# Substitutions in a nanobody against a bacterial hemerythrin-like protein

The target was a bacterial hemerythrin-like domain-containing protein.

Target sequence: MALLNWNDNLSVRIPSIDEQHKVLINMINSLQDAMSSGDSRAVLGDIFDGLLKYTDQHFTYEEALFAEHGYPETEDHTREHKAFVSKVTDLHKQFTGSSNFMIGVDVMKFLTDWLVNHIQGVDAKYSDHLLSKGVR

Starting nanobody, numbered sequentially like the target: QVQLQESGGGLVQAGGSLRLSCAASGYTFSPNMMGWYRQAPGKEREFVAAINYRGGTDYADSVKGRFTISRDNAKNTVYLQMNSLKPEDTAVYYCAAVYVENLRKAYWGQGTQVTVSS

Co-folded model of the target and the binder:
């Protein structure tokens, strides 16, 4: 069962960014599917690693746009990215260092809550600015 | 409403054995993951053992080779066979379960006391 589904309410009206958000949603759903199927810790770790790498690329993409186009809230937005990286890095260490399945519960709760809140609450704020600069 | 009921705790001499049981009720489907945690006085709750619905098992290093987790899918019950018990195993043992309907939520039993005398 997919934990998250893309819908147009999640759009920030910038196709390049919407596509990256869809990839993140799919990666979170892949982690959920692997957990539901009882896949090995190695498989779960590989999926989690891929999610972290893609998230870093996504944040880099957004931050490059902020720098190129002078987004006024860059520092606040970057602070949100750093907070996410700090929390997910801690969860990743716990996940790879232990068979404790409550860490998986914490991971899924954090990822799903964060992604939706970030897209709708934080990423949506840059839409008007970046669109006014011609970003697509 | 999901309920987890532990049983089988008690007092045992070092080197002895106990078998804990945990029955899960309240959902139509079996839990995706079941397991055991323990908490000694003044310490944080720690992971002991887990079993997924396909029978895959994991153990904390401190109990490997001494404890065995198993599962009866027809009864939605998980067991923890504890052999070669040590005073350091003294704790309240908690059953926990996670269901596929919400992997973001865990359910806990009320705990059963295991006391290992030296």
């Amino acid at each position: 069962m997919a934990l998250l589904n893309w819908n147009d309410n999640l759009s920030v009206r910038i196709p390049s960014i919407d596509e990256q958000h869809k990839v993140l949603i799919n990666m979170i759903n892949s982690l959920q599917d692997a957990m539901s199927s009882g896949d090995s810790r190695a498989v779960l770790g590989d999926i989690f690693d891929g999610l972290l790498k893609y998230t870093d690329q996504h944040f880099t993409y957004e931050e490059a746009l902020f720098a190129e186009h002078g987004y006024p809230e860059t520092e606040d937005h970057t602070r949100e990215h750093k907070a996410f990286v700090s929390k997910v890095t801690d969860l990743h260490k716990q996940f790879t260092g232990s068979s404790n399945f409550m860490i998986g519960v914490d991971v899924m709760k954090f990822l799903t809550d964060w992604l939706v809140n970030h897209i709708q609450g934080v990423d949506a704020k840059y839409s008007d600015h970046l669109l006014s600069k011609g970003v697509r | 409403q999901v309920q987890l009921q532990e049983s089988g705790g008690g007092l045992v001499q070092a080197g002895g054995s106990l078998r804990l049981s945990c029955a899960a009720s309240g959902y139509t489907f079996s839990p995706n993951m079941m397991g055991w945690y323990r908490q000694a006085p003044g310490k944080e709750r720690e992971f002991v053992a887990a079993i997924n619905y396909r029978g895959g098992t994991d153990y904390a290093d401190s109990v490997k080779g001494r404890f065995t987790i198993s599962r009866d899918n027809a009864k939605n019950t998980v067991y923890l066979q504890m052999n070669s018990l040590k005073p350091e195993d003294t704790a309240v043992y908690y059953c926990a379960a996670v269901y596929v309907e919400n992997l973001r939520k865990a359910y806990w039993g009320q705990g059963t006391q295991v006391t290992v005398s030296s």

All structures and outcomes here were computed, and none was confirmed by experiment.

## Trial 1: positions 35 and 59

The binder's glycine 35 was changed to isoleucine and tyrosine 59 to arginine. They had grazed target Phe101 and Ser99, respectively. The pair was predicted to be very harmful, and the starting design remained the running best. No reliable pose emerged, perhaps because isoleucine crowded the space that glycine left for Phe101.

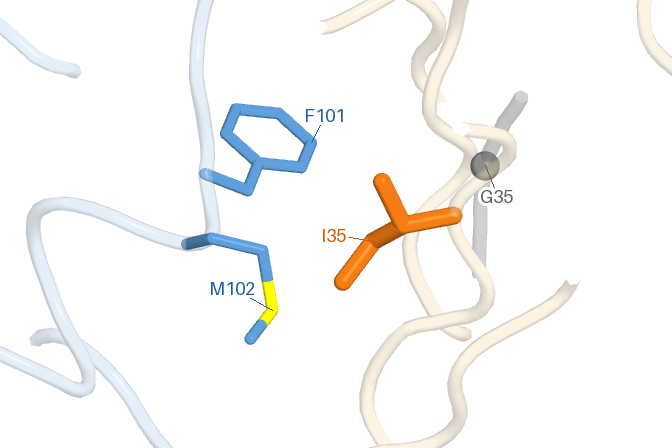
Binder glycine 35 to isoleucine near target Phe101 and Met102, with the old residue gray, the new one orange and the target blue. Throughout, dashed lines are the polar contacts of just the one model drawn; the discussion ignores those that don't recur across predictions.

## Trial 2: positions 96 and 104

Alanine 96, lightly touching target Phe101 and Met102, went to leucine, and arginine 104 to lysine. Arg104 had lain against target Met108 and Lys109, hydrogen-bonded to Thr112 and formed a salt bridge with Asp113. The modelled interaction got much weaker, with no dependable pose. Lysine kept the charge but may have lacked arginine's reach, or leucine may have been too bulky.

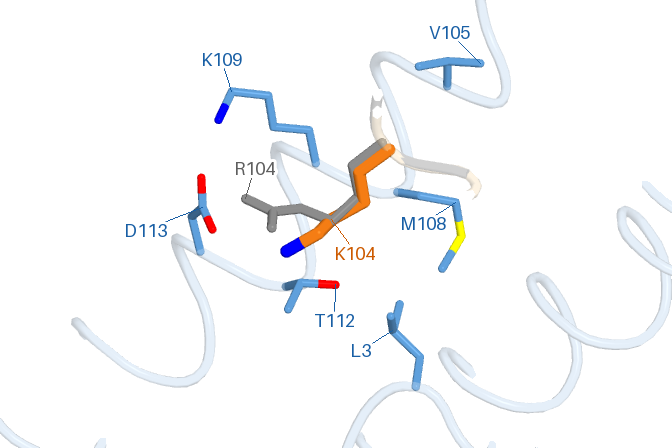
Binder arginine 104 to lysine, near target Met108, Lys109, Thr112 and Asp113.

## Trial 3: positions 53 and 54

In CDR2, tyrosine 53 became valine and arginine 54 became lysine. Tyr53 had rested on target Ser37, and Arg54 had hydrogen-bonded to its backbone. The substitutions were predicted to be helpful and gave a new running best.

Val53 only brushed the target. Lys54 kept the hydrogen bond, packed against Ser37 and Gly38, and formed a salt bridge with Asp39. That charge pairing plausibly outweighed the loss of binder Arg104's bond to Thr112.

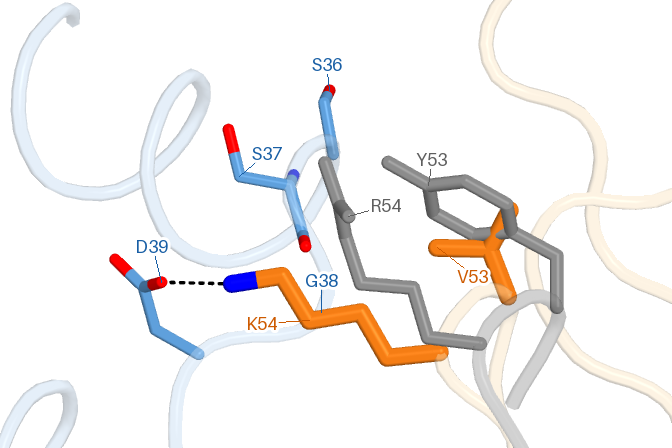
Binder tyrosine 53 to valine and arginine 54 to lysine, beside target Ser36 through Asp39.

## Trial 4: positions 52 and 104

This trial changed asparagine 52, hydrogen-bonded to the target's Gly38 backbone, to aspartate, and arginine 104, paired with target Asp113, to histidine. By the model, the variant was far less likely to bind. It could not be placed with confidence. Aspartate cannot donate asparagine's side-chain hydrogen bond, and histidine is short and mostly neutral, so either could have been responsible.

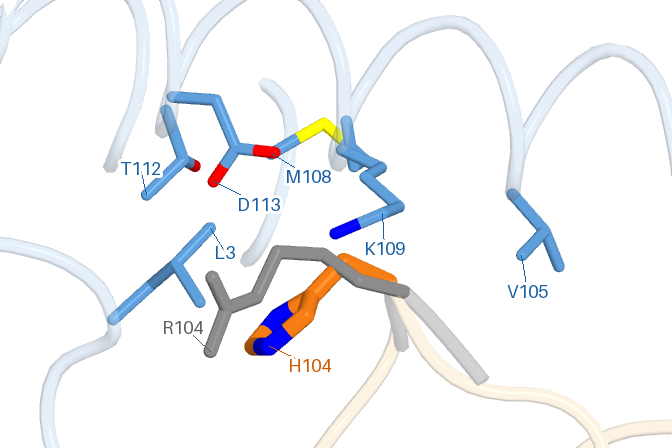
Binder arginine 104 to histidine, near target Met108, Lys109, Thr112 and Asp113.

## Trial 5: positions 35 and 103

Glycine 35, at the edge of target Phe101, went to leucine. Leucine 103, which lay against target Gln32 and Met35, went to tyrosine. The modelled interaction weakened sharply, leaving no trustworthy pose. Both substitutions added bulk, possibly more than the interface could hold.

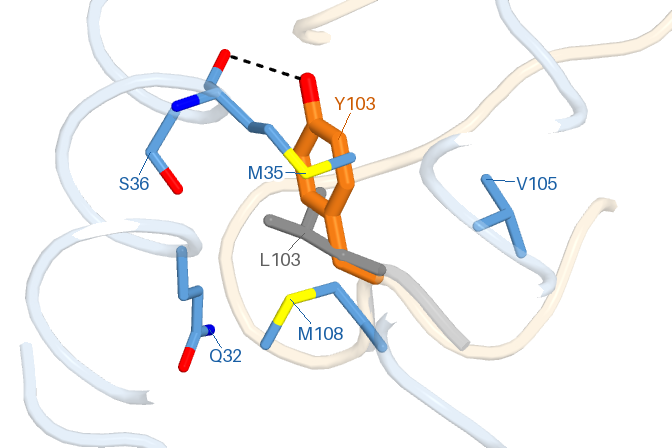
Binder leucine 103 to tyrosine, near target Gln32, Met35 and Ser36.

## Trial 6: positions 53 and 104

Valine 53, skimming target Ser36 through Gly38, was changed to threonine, and arginine 104, the partner of target Asp113, to aspartate. This was predicted to be harmful. Thr53 grazed only Ser36. Asp104 still met Met108 and Lys109 and hydrogen-bonded to the target's Met1 backbone, but these contacts apparently did not make up for the missing salt bridge.

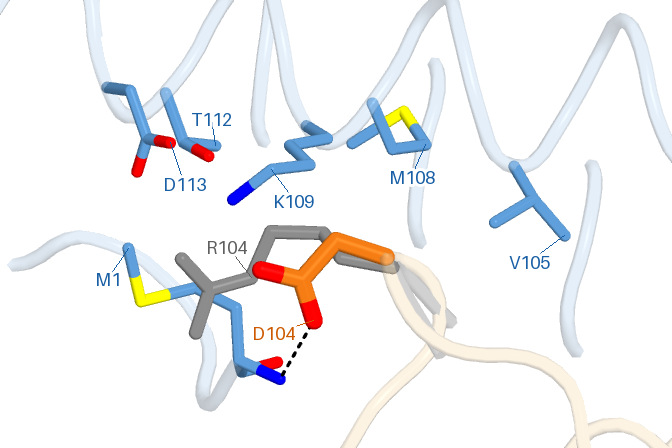
Binder arginine 104 to aspartate, with target Met1, Met108, Lys109 and Asp113.

## Trial 7: positions 52 and 53

Asparagine 52, bonded to the target's Gly38 backbone, became arginine, while valine 53, in light contact nearby, returned to tyrosine. The modelled interaction got weaker. Arg52 leaned on Gly38 without a hydrogen bond, Tyr53 made no lasting contact, and binder Lys54 lost its salt bridge to Asp39. The larger side chains may have displaced the loop.

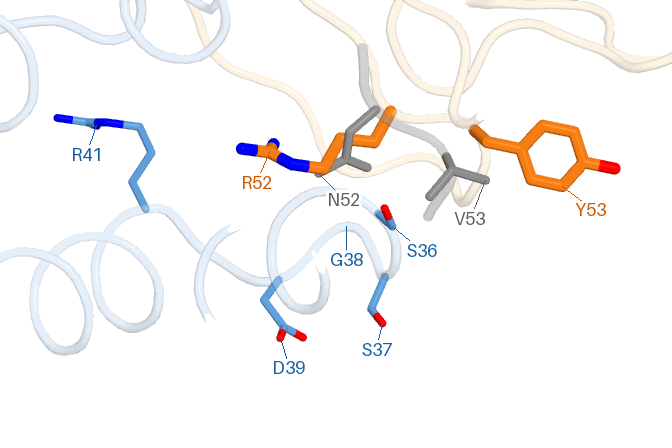
Binder asparagine 52 to arginine and valine 53 to tyrosine, near target Ser37, Gly38 and Asp39.

## Trial 8: positions 56 and 59

Glycine 56, which had no stable target contact, went to isoleucine, and tyrosine 59, grazing target Ser99, to histidine. The variant was more likely to bind, by the model, and became the running best.

Ile56 packed against target Ser40, while His59 made no consistent contact. Elsewhere, binder Ala96 settled against Phe101 and Arg104 regained its bond to Thr112. The added packing at position 56 was a plausible cause, though neither substitution was tried alone.

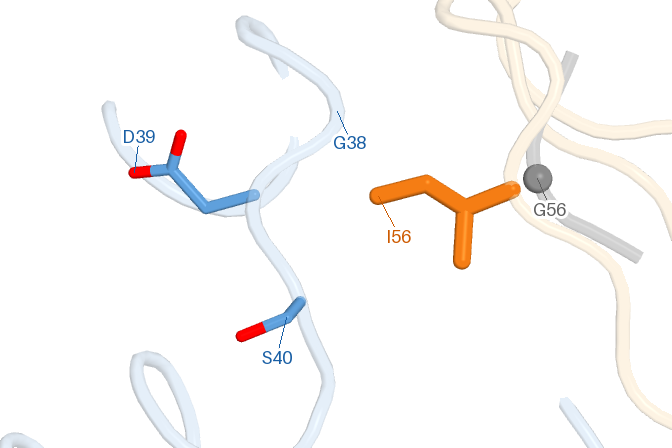
Binder glycine 56 to isoleucine, beside target Gly38, Asp39 and Ser40.

## Trial 9: positions 56 and 105

Isoleucine 56, resting on target Ser40, was changed to arginine, and lysine 105, just touching target Val105, to threonine. Together they were predicted to be harmful. Arg56 kept the Ser40 contact and added a hydrogen bond to the Gly38 backbone, while Thr105 stayed peripheral. The contacts did not explain the decline.

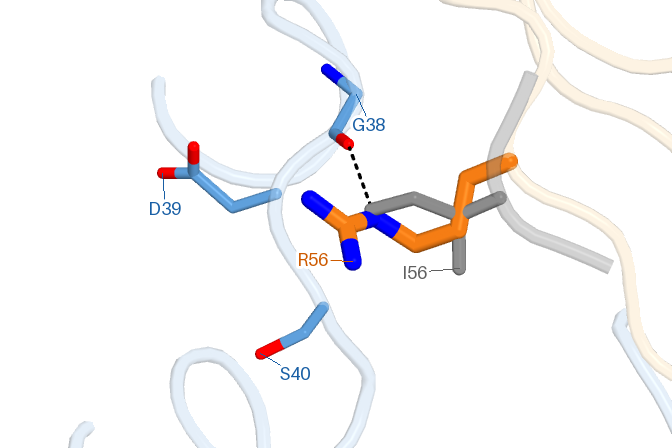
Binder isoleucine 56 to arginine, beside target Gly38, Asp39 and Ser40.

## Trial 10: positions 53 and 104

Valine 53, brushing target Ser36 through Gly38, became isoleucine. Arginine 104, bonded to target Thr112 and Asp113, became valine. The modelled interaction got much weaker. Ile53 made the same faint contacts, and Val104 still packed against Met108 and Lys109. Both polar links were gone, which suggested that packing alone was insufficient at position 104.

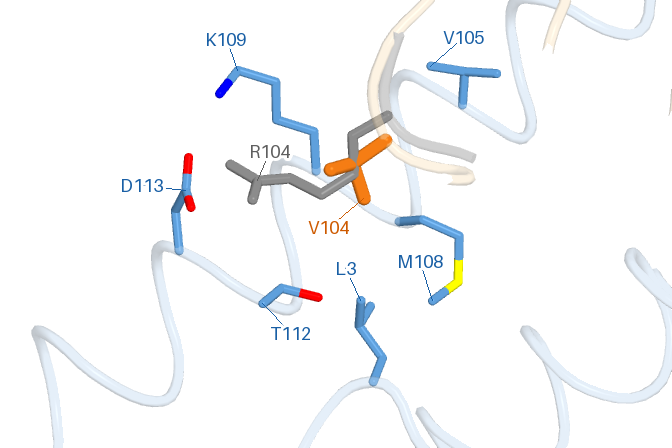
Binder arginine 104 to valine, near target Met108, Lys109, Thr112 and Asp113.

## Trial 11: positions 100 and 105

In CDR3, valine 100 went to arginine and lysine 105 to aspartate. Val100 had packed against target Ser36, and Lys105 had grazed target Val105. By the model, binding became less likely. Both new residues made only slight contact. Binder Tyr37 lost its hydrogen bond to the Phe101 backbone and Arg104 lost its bond to Thr112, so the cost may have been indirect.

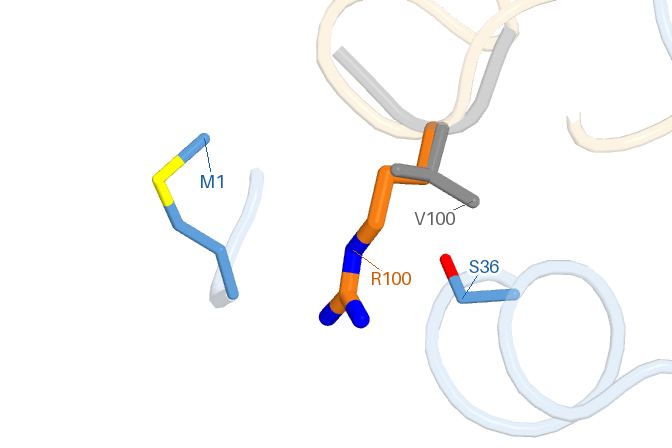
Binder valine 100 to arginine, with target Met1 and Ser36.

## Trial 12: positions 100 and 104

Valine 100, lying on target Ser36, was again changed to arginine, now with arginine 104 to alanine at the site bonded to target Thr112 and Asp113. The combination was predicted to be harmful. Arg100 only skimmed Gln32 and Ser36. Ala104 stayed against Met108 and Lys109 but could form neither polar link, the likeliest source of the loss.

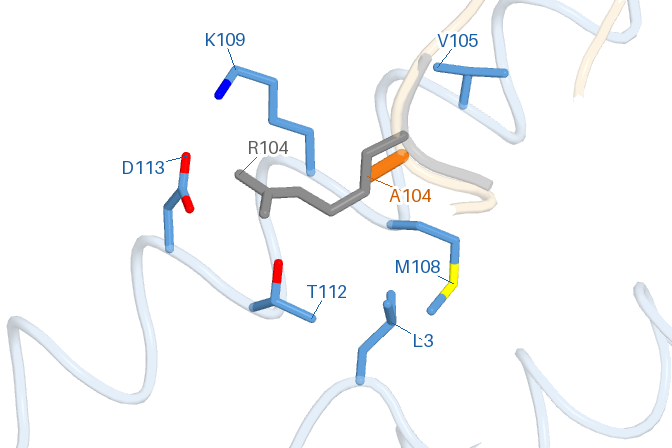
Binder arginine 104 to alanine, near target Met108, Lys109, Thr112 and Asp113.

## Trial 13: positions 32 and 100

Asparagine 32 became leucine and valine 100 became histidine. Both had touched target Ser36, and Asn32 had also hydrogen-bonded to the Met35 backbone. The modelled interaction was far weaker. His100 gained a bond to the Ser36 backbone, but Leu32 lost the one to Met35, and binder Tyr37 and Ala96 each lost a contact with Phe101. The Met35 backbone may have needed a polar partner.

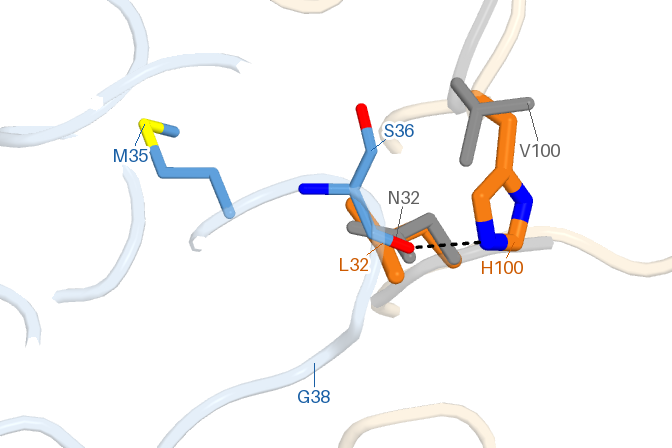
Binder asparagine 32 to leucine and valine 100 to histidine, near target Met35 and Ser36.

## Trial 14: positions 32 and 106

Asparagine 32, bonded to the target's Met35 backbone, went to glutamine, and alanine 106, against target Met102, to asparagine. The pair was predicted to be harmless but brought no clear gain, so the running best stood.

Gln32 bonded to the backbones of Met35 and Ser36, while Asn106 only brushed Met102 and its neighbors. Binder Met33 and Ala50 gained packing as Tyr37 lost contacts, so the changes may have cancelled out.

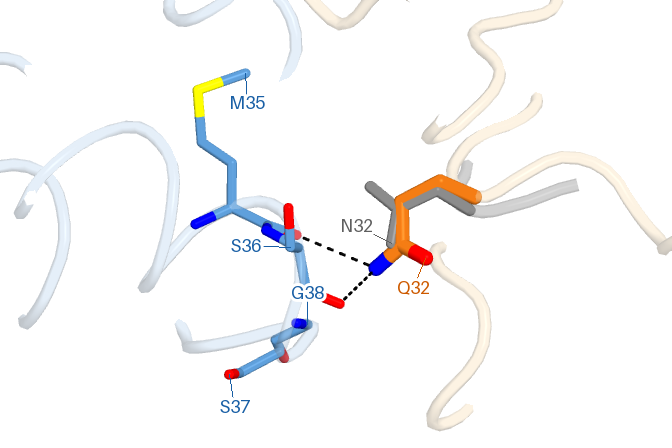
Binder asparagine 32 to glutamine, beside target Met35 and Ser36.

## Trial 15: positions 35 and 104

Glycine 35, bordering target Phe101, was changed to leucine, and arginine 104, linked to target Thr112 and Asp113, to serine. The model rated binding much less likely and found no convincing pose. Crowding near Phe101, removal of the positive charge, or both could have accounted for this.

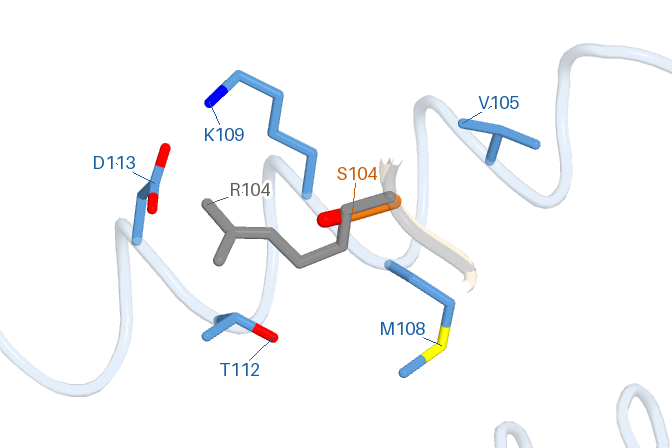
Binder arginine 104 to serine, near target Met108, Lys109, Thr112 and Asp113.

## Trial 16: positions 100 and 106

Valine 100, against target Ser36, became arginine, and alanine 106, against target Met102, became methionine. The modelled interaction got stronger, and this variant took over as the running best.

Arg100 hardly touched Ser36, but Met106 packed against both Met102 and Val105. Binder Met33 and Ala50 also reached Met102, and Asn52 reached Phe101, although Tyr37 lost its hydrogen bonds to Asn100 and Phe101. Arg100 had appeared in two weaker variants, so methionine's fit to this hydrophobic patch was the likelier, though unproven, explanation.

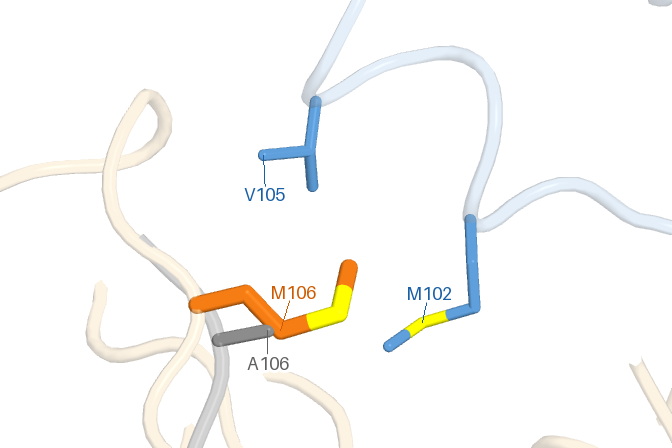
Binder alanine 106 to methionine, with target Met102 and Val105.

## Trial 17: positions 52 and 58

Asparagine 52, touching target Gly38 and Phe101, went to arginine, and aspartate 58 to tryptophan. Asp58 had formed a salt bridge with target Arg41 and hydrogen bonds to the Asn100 and Phe101 backbones. The pair was predicted to be very harmful and yielded no reliable pose. Tryptophan probably broke that polar network, and Arg52 may have repelled target Arg41.

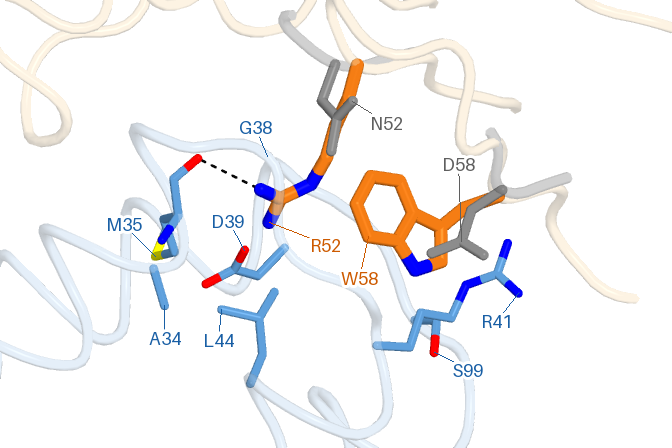
Binder asparagine 52 to arginine and aspartate 58 to tryptophan, near target Gly38, Arg41 and Ser99.

## The final design

The best design came from trial 16 and carried Val53, Lys54, Ile56, His59, Arg100 and Met106. By the model, it was far more likely to bind than the starting nanobody, with moderate confidence in its interface.

Final sequence: QVQLQESGGGLVQAGGSLRLSCAASGYTFSPNMMGWYRQAPGKEREFVAAINVKGITDHADSVKGRFTISRDNAKNTVYLQMNSLKPEDTAVYYCAAVYRENLRKMYWGQGTQVTVSS

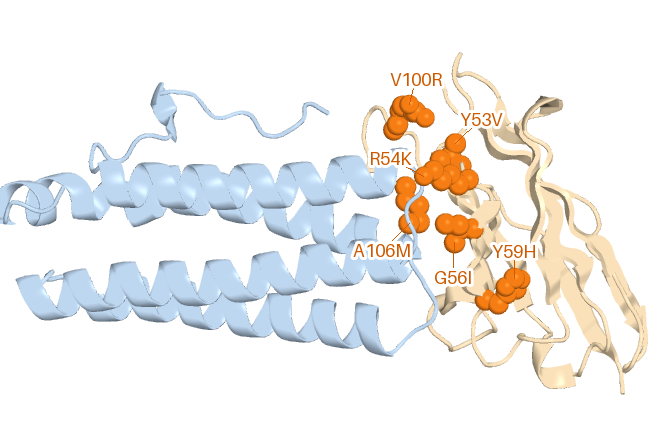
The final complex, with the target pale blue, the binder pale orange and the substituted side chains as orange spheres.

## What the predictions favored

Because substitutions came in pairs, preferences at single positions remained inferences. The predictions favored hydrophobic side chains over target Phe101, Met102 and Val105, supplied by binder Met33, Ala50, Val98 and Met106. Binder Leu103 covered target Gln32, Met35 and Ser36, and Ile56 covered Ser40.

Around this packing, they favored complementary charges: binder Lys54 with target Asp39, Asp58 with Arg41, and Arg104 with Asp113. Amides at binder positions 32 and 52 suited the target backbone at Met35 and Gly38, and glutamine appeared acceptable at 32.

The changes to avoid were adding bulk at binder Gly35, putting a nonpolar residue at 32, disturbing Asn52 or Asp58, and replacing Arg104. Every variant lacking that arginine was predicted to be weaker, even the one with lysine.